Side-chain swaps in a minibinder designed against a bacterial plasmid stabilization protein

The starting design is a helical minibinder of 94 residues, which the model cannot place with confidence on its target, a bacterial plasmid stabilization system protein. All structures and outcomes here are computed predictions, and none comes from a laboratory measurement.

Target sequence: MKYQVKPIKPRLSEYLNRYNLFEKWEKAKNFLANDLSHPSLNFEKIILKSTVFYSFRIDKKYRGICVLNKGRMEIILFTNHYK

Starting design: MSEEELEELAEEMIAVLLRVAKKHKKESDEESEINKELSLLIERALEIIEAGGISDDLYDFAKNLRKFFKNNPELKKEAKAFEKIIKKLKKILQ

Predicted structure:
């Protein structure tokens, strides 16, 4: 199954630029759209009561958090505090 | 300026909470007390971010997170990460 990754909000683009993550994000985005099982992505499900979140690796230090709805993926945030 | 910093801090707080949730997701009981608290805290943080993310609401939210970590002392690493975020928040809100 393939997902359409929604455009990220401007503040998330600024985060990527601030921490020099744009190229690594583009690589992760390609895996998110085409191969969620790719080992470098480390795509993980987090179930909280009524909400399901997913985490994925951008590099060794940074993660993205997203939600899925009907074949669409929305990136909620990027962080270095997840792991 | 400070608004962007507050939004980033709120997002960092959510990430710490999701890390806690990951550690506890292996438990078969989705109704565990800690998962219920995490869900409410994360939902509240997302509401604060969507509303423009500022000021007294975020400070009150940070106080609730501190209480949560105080009640769950086994989460030392996450509490330490959270306290670094709180230091930044206090400087912004002064």
């Amino acid at each position: 199954m393939k997902y359409q990754v929604k455009p990220i909000k401007p503040r998330l683009s600024e985060y990527l630029n601030r921490y020099n993550l744009f190229e690594k994000w583009e690589k992760a985005k390609n895996f998110l759209a085409n191969d969620l099982s790719h080992p470098s992505l480390n795509f993980e499900k987090i179930i909280l009561k009524s909400t399901v979140f997913y985490s994925f690796r951008i590099d060794k230090k940074y993660r993205g958090i997203c939600v899925l709805n009907k074949g669409r993926m929305e990136i909620i945030l990027f962080t270095n505090h997840y792991k | 300026m400070s608004e962007e910093e507050l939004e980033e801090l709120a997002e960092e707080m959510i990430a710490v909470l999701l890390r806690v949730a990951k550690k506890h997701k292996k438990e078969s009981d989705e109704e565990s007390e800690i998962n219920k608290e995490l869900s409410l805290l994360i939902e509240r943080a997302l509401e604060i971010i969507e509303a423009g993310g500022i000021s007294d609401d975020l400070y009150d939210f940070a106080k609730n997170l501190r209480k949560f970590f105080k009640n769950n002392p086994e989460l030392k690493k996450e509490a330490k990460a959270f306290e670094k975020i709180i230091k930044k928040l206090k400087k912004i809100l002064q």

Each round makes one or more swaps in the incumbent, the best binder so far, and is compared with it.

Round 1 combines Glu11Ala in helix 1 with Ile49Leu in helix 2. Neither original residue has a contact that can be assigned. The modelled interaction gets stronger, and both swaps are kept. Ala11 lies against target Leu77, and Leu49 against target Arg11. Removing a charge beside a leucine plausibly helps, though either swap could be responsible.

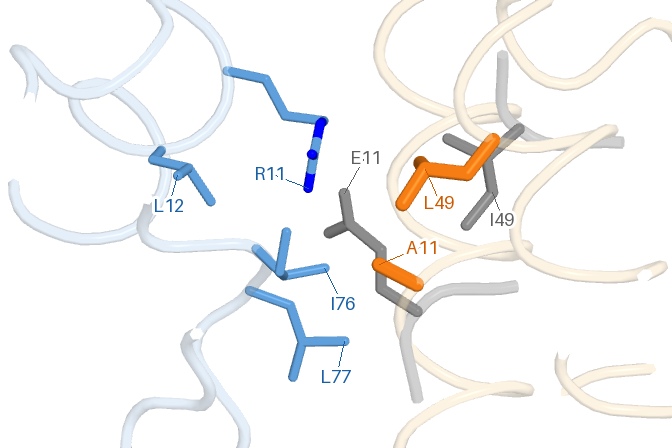
Glu11Ala and Ile49Leu near target Arg11, Leu12, Ile76 and Leu77, with old side chains gray, new ones orange and target residues blue. Each close-up shows one of several predicted models, with close polar atoms joined by dashes; a bond that most other predictions lack is treated as absent in the text.

Round 2 makes Glu12Tyr in helix 1, where the glutamate rests against target His81. The modelled interaction is about the same, so the incumbent stays. Tyrosine meets the same histidine, and its ring apparently offers no net advantage.

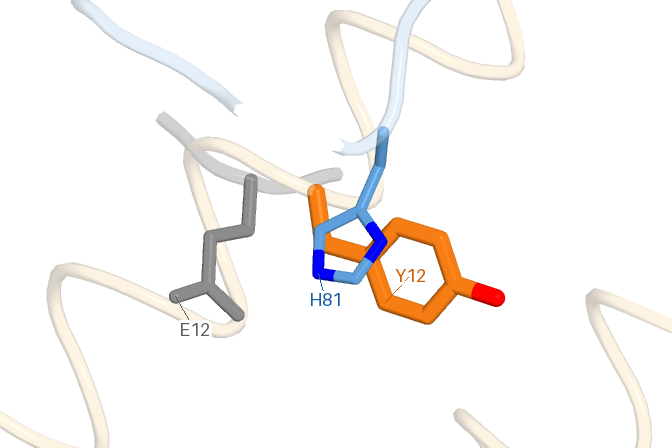
Glu12Tyr beside target His81.

Round 3 tries Glu4Ala, replacing a helix 1 carboxylate that lies near the like charge of target Glu14. Little changes in the modelled interaction, and Glu4 remains. Alanine only grazes target Arg18. The repulsion may cost little at this peripheral site.

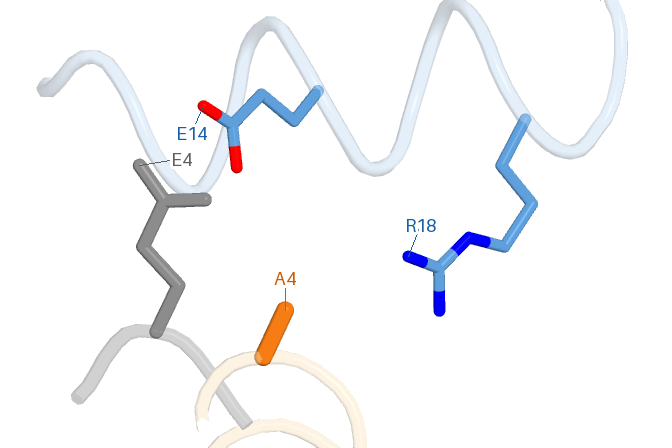
Glu4Ala with target Glu14 and Arg18.

Round 4 brings Ala15Asn and Leu18Tyr in helix 1 together with Leu46Phe in helix 2. Ala15 sits against target Thr79, Leu18 against target Ile46, Phe53, Ile65 and Tyr82, and Leu46 against target Phe53. The modelled interaction gets far weaker, and the set is discarded. The binder no longer has a reliable placement. Three larger side chains probably overcrowd the interface, but their effects cannot be separated.

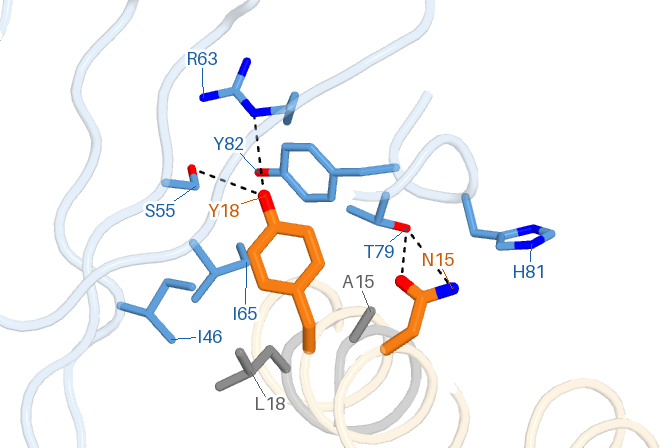
Leu18Tyr and Ala15Asn among target residues including Ile46, Ile65, Thr79, His81 and Tyr82.

Round 5 makes Ala11Met at the helix 1 position facing target Leu77. This strengthens the modelled interaction and gives a new incumbent. Methionine reaches target Leu12 as well as Leu77, suggesting that its long, flexible chain fills nonpolar space that alanine leaves empty. Elsewhere, binder Glu8 gains contact with target Tyr19, and binder Glu50 forms a salt bridge with target Arg11.

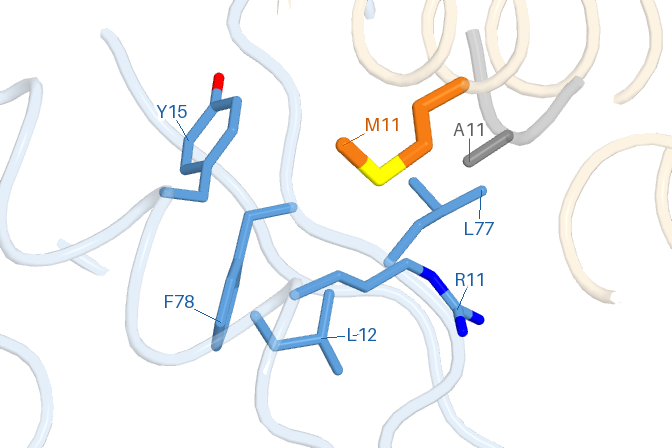
Ala11Met with target Arg11, Leu12, Tyr15, Leu77 and Phe78.

Round 6 tries Glu12Gly, removing a side chain that now both touches and hydrogen-bonds to target His81. The modelled interaction gets stronger, and glycine is carried forward. It merely brushes target Thr79 and His81, while Ile85 in binder helix 4 comes against that histidine. Clearing a long side chain may let the histidine settle against the binder, outweighing the lost bond.

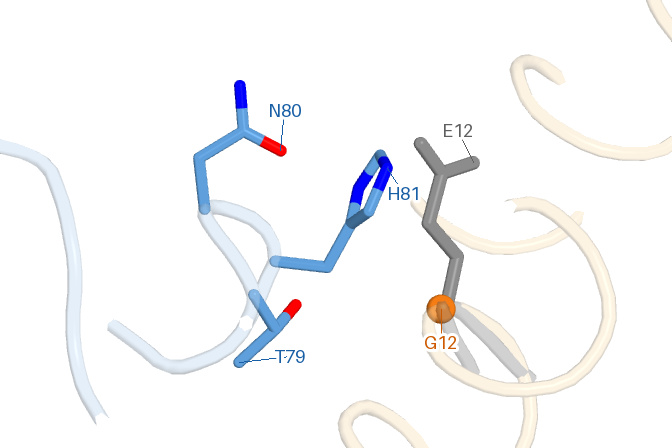
Gly12 in place of Glu12, beside target Thr79, Asn80 and His81.

In round 7, Ala21Leu replaces a helix 1 residue that only skims target Ile46 and Leu48. A much weaker modelled interaction results, and alanine stays. Leucine makes fuller contact with both, so the contacts alone do not explain the loss. The gap may be too narrow for it.

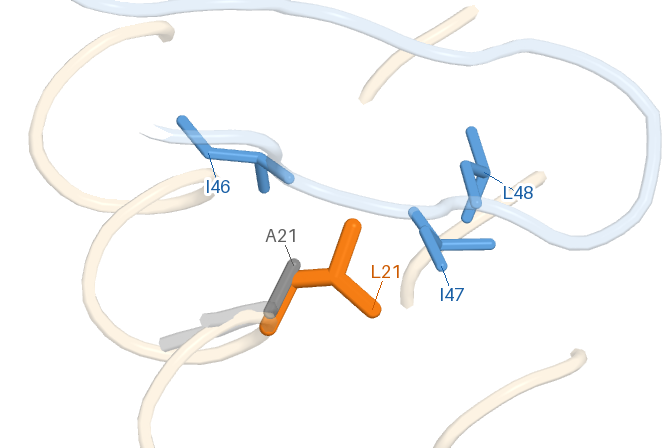
Ala21Leu next to target Ile46, Ile47 and Leu48.

Round 8 makes Arg19Ser in helix 1. The arginine lies along target Tyr82 and Lys83 and hydrogen-bonds to the backbone of target His81. The modelled interaction strengthens, and serine joins the incumbent. It bonds to the backbone of target Lys83, and binder Ala15 gains contact with target Tyr82, although binder Glu4 loses a salt bridge to target Arg18. A small neutral residue likely suits the neighbouring lysine better than a bulky positive one.

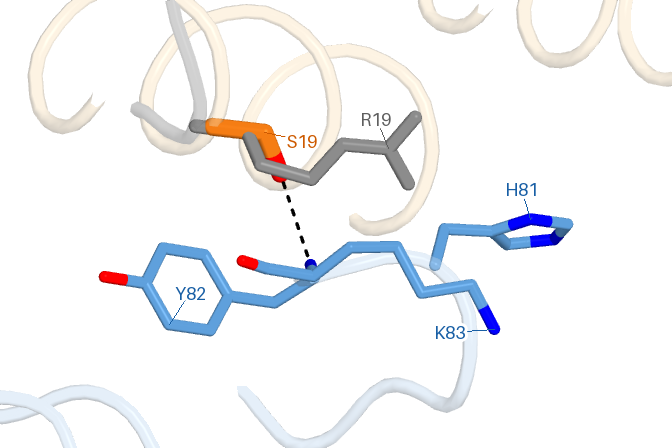
Arg19Ser with target His81, Tyr82 and Lys83.

Round 9 combines Glu8Trp and Lys22Gln in helix 1 with Leu38Ile in helix 2. Glu8 lies against target Tyr15 and Tyr19, with a hydrogen bond to the latter and a salt bridge to target Arg18. Lys22 pairs with target Glu44, touches target Tyr82 and bonds to the target Lys83 backbone. Leu38 meets target Leu48. The modelled interaction weakens sharply, and none of the swaps is kept. Trp8 contacts target Glu14, Tyr15 and Arg18 and bonds to the target Arg11 backbone, Gln22 makes only glancing contacts, and Ile38 still meets target Leu48. Losing both salt bridges is a plausible cause, though no swap is tested alone.

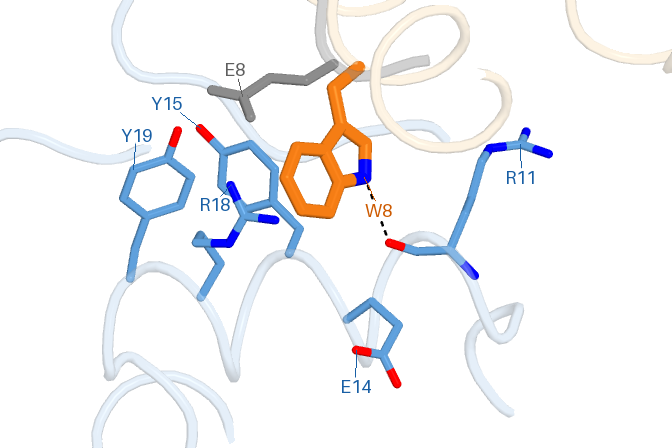
Glu8Trp with target Arg11, Glu14, Tyr15, Arg18 and Tyr19.

Round 10 tries Leu49Tyr, where the helix 2 leucine rests on target Arg11. The modelled interaction gets weaker, and leucine is retained. Tyrosine hydrogen-bonds to target Arg11 and the target Ile76 backbone, and lies against both residues and target Leu77. These added contacts do not account for the decline; accommodating the larger, polar ring may cost more than they return.

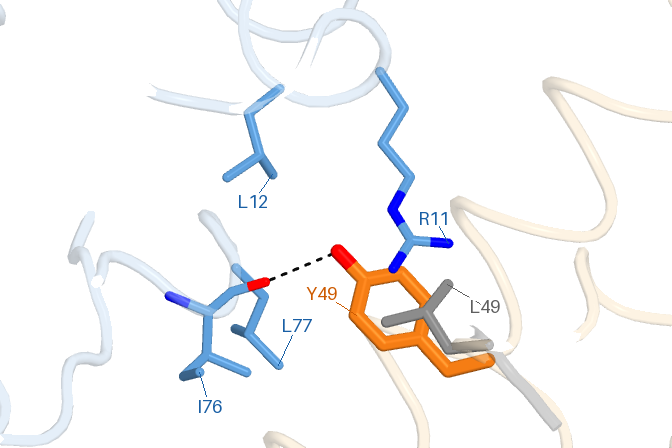
Leu49Tyr among target Arg11, Leu12, Ile76 and Leu77.

Round 11 makes Leu18Met in the pocket formed by target Ile46, Phe53, Ile65 and Tyr82. With a weaker modelled interaction, the variant is set aside. Methionine misses target Ile65, and binder Met11 loses touch with target Leu12. The pocket seems to select for leucine's shape as well as its hydrophobicity.

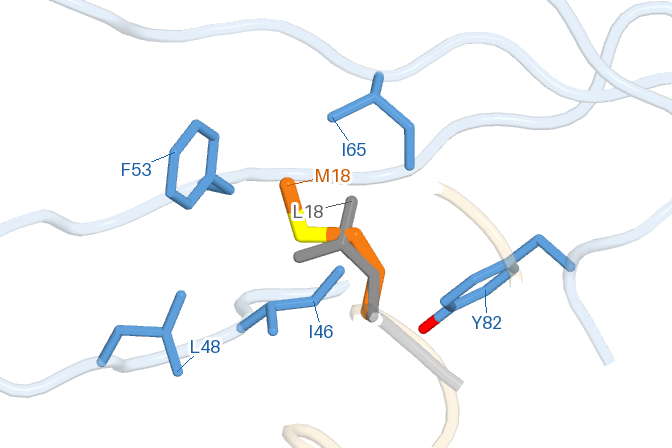
Leu18Met with target Ile46, Leu48, Phe53, Ile65 and Tyr82.

Round 12 introduces Gly12Asn, Ser55Ala in helix 3 and Ala81Asp in helix 4. The glycine grazes target Thr79 and His81, while the other two have no consistent target contact. The modelled interaction gets stronger, and all three are kept. Asn12 hydrogen-bonds to target Thr79 and touches target His81, binder Asp81 hydrogen-bonds to that histidine, and Ala55 still has no consistent partner. Short polar side chains appear to suit this edge of the target, but the credit cannot be divided.

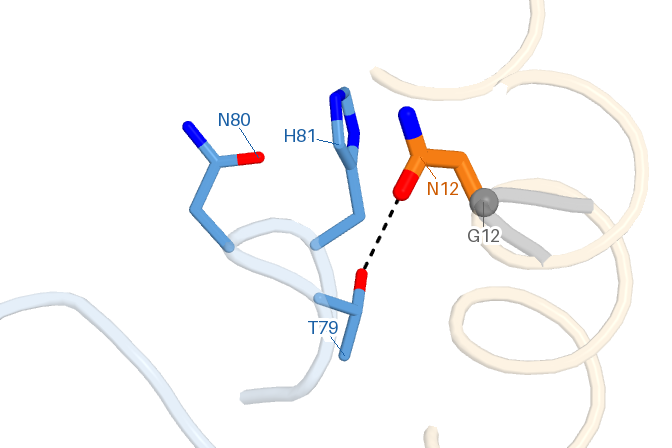
Gly12Asn beside target Thr79, Asn80 and His81.

Round 13 makes Leu38Asn at the helix 2 contact with target Leu48. The modelled interaction becomes far weaker, so the incumbent stands. Asparagine finds no lasting partner on the target, and the binder takes a different pose. This hydrophobic contact probably helps fix the binder's orientation.

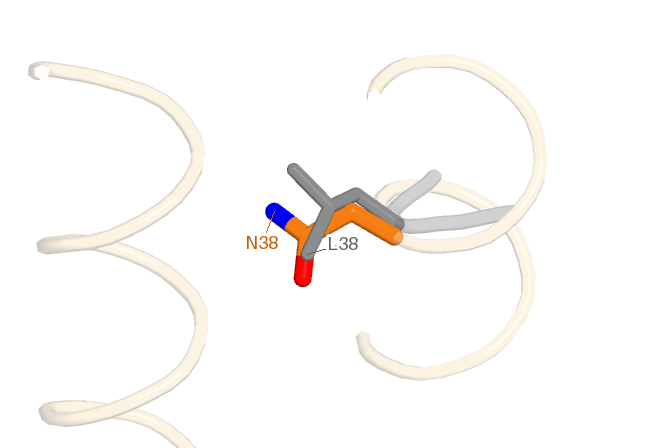
Leu38Asn, with the old binder overlaid on the new pose and no target residue near enough to draw.

Round 14 tries Ile42Val, trimming a helix 2 residue that lies against target Leu48 and Phe53. The modelled interaction holds roughly steady, and isoleucine stays. Valine keeps both contacts, suggesting that the extra carbon matters little.

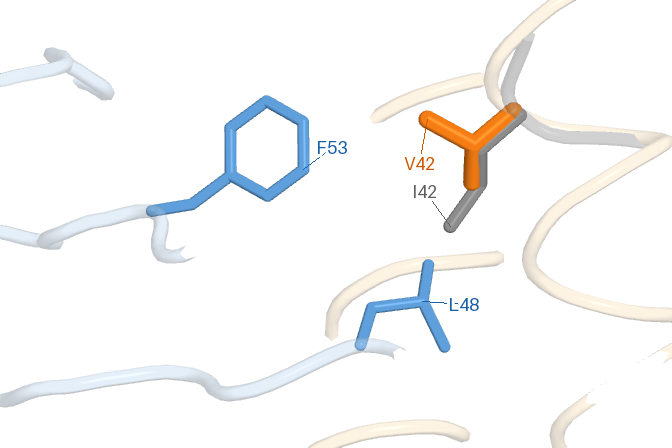
Ile42Val with target Leu48 and Phe53.

Round 15 pairs Asn12Leu with Leu18Ile. Asn12 bonds to target Thr79 and touches target His81, while Leu18 occupies its hydrophobic pocket. The modelled interaction gets much weaker, and both swaps are dropped. Leu12 keeps only the histidine contact, and Ile18 no longer reaches target Ile65 or Tyr82. Binder Ala15 also loses target His81 and Tyr82. The missing hydrogen bond and the poorer pocket fit could each contribute.

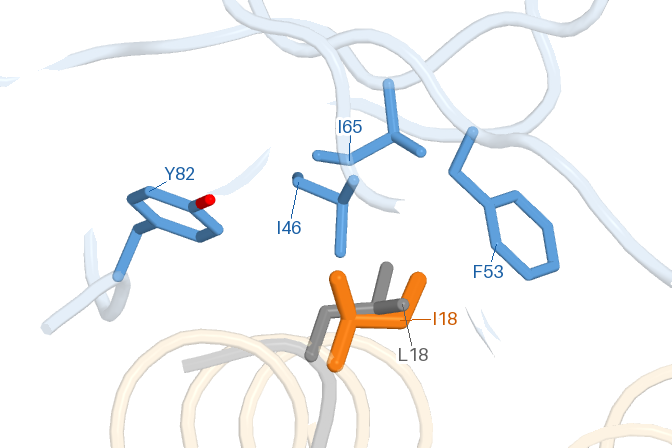
Leu18Ile with target Ile46, Phe53, Ile65 and Tyr82.

Round 16 makes Ser39Leu in helix 2, where serine touches target Leu48 and Lys49. The modelled interaction is essentially unchanged, and serine remains. Leucine meets target Lys49 and Thr51. Target Leu48 gains binder Ala21 and Asn35 as partners but loses binder Ile42, so gains and losses may cancel.

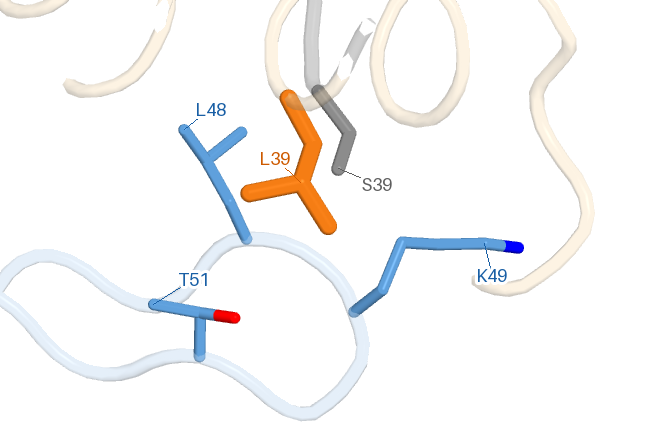
Ser39Leu near target Leu48, Lys49 and Thr51.

Round 17 tries Glu50Asp, shortening a helix 2 side chain that forms salt bridges with target Lys9 and Arg11. The modelled interaction stays about level, and the incumbent is kept. Aspartate retains only the arginine bridge, which suggests that the lysine bridge adds little.

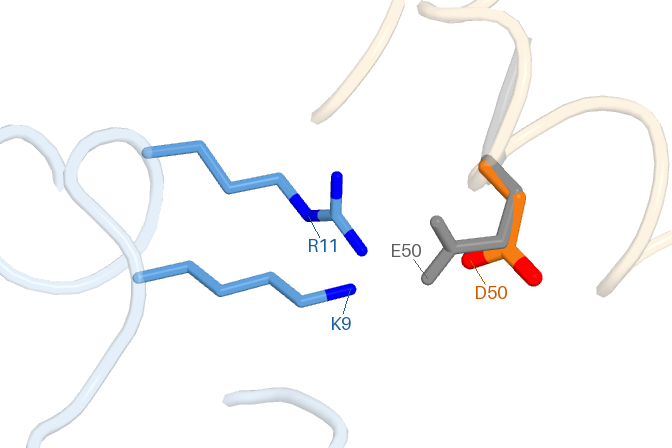
Glu50Asp with target Lys9 and Arg11.

The best design overall comes from round 12 and carries Glu11Met, Glu12Asn, Arg19Ser, Ile49Leu, Ser55Ala and Ala81Asp relative to the start. Its modelled interaction is far stronger than the starting design's, and its interface is confidently predicted.

Final design: MSEEELEELAMNMIAVLLSVAKKHKKESDEESEINKELSLLIERALEILEAGGIADDLYDFAKNLRKFFKNNPELKKEAKDFEKIIKKLKKILQ

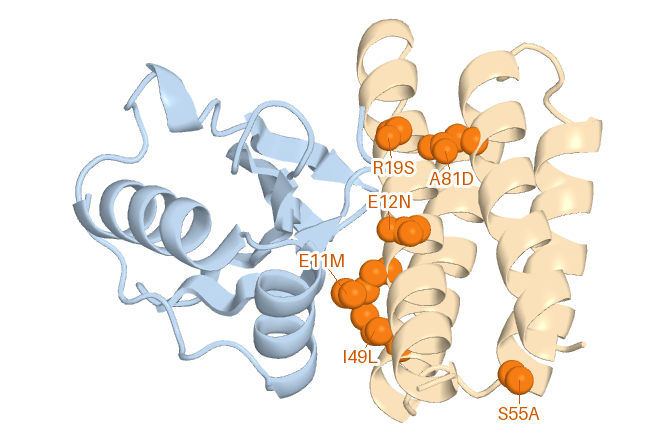
The final complex, with the target pale blue, the binder pale orange and side chains that differ from the start as orange spheres.

The predictions favor a closely fitted hydrophobic interface built from helices 1 and 2. Binder position 18 prefers leucine for the pocket of target Ile46, Phe53, Ile65 and Tyr82, and position 11 prefers methionine against target Leu12, Tyr15 and Leu77. Target Leu48 and Phe53 are covered by binder Leu38, Leu46 and either isoleucine or valine at 42. Leucine does better than tyrosine at binder position 49, facing target Arg11.

Around this core, the predictions favor small residues near target Thr79 through Lys83: binder Ser19, with Asn12, Ala15 and Asp81 supported only in combinations. Complementary charges also appear worth keeping, namely binder Glu8 for target Arg18, binder Lys22 for target Glu44, and an acid at binder position 50 for target Arg11, though none is shown to be essential alone. Binder positions 4 and 39 tolerate the swaps tried. The predictions argue against extra bulk at binder position 21, a polar residue at 38, a reshaped side chain at 18, and assuming that more contacts mean a better design.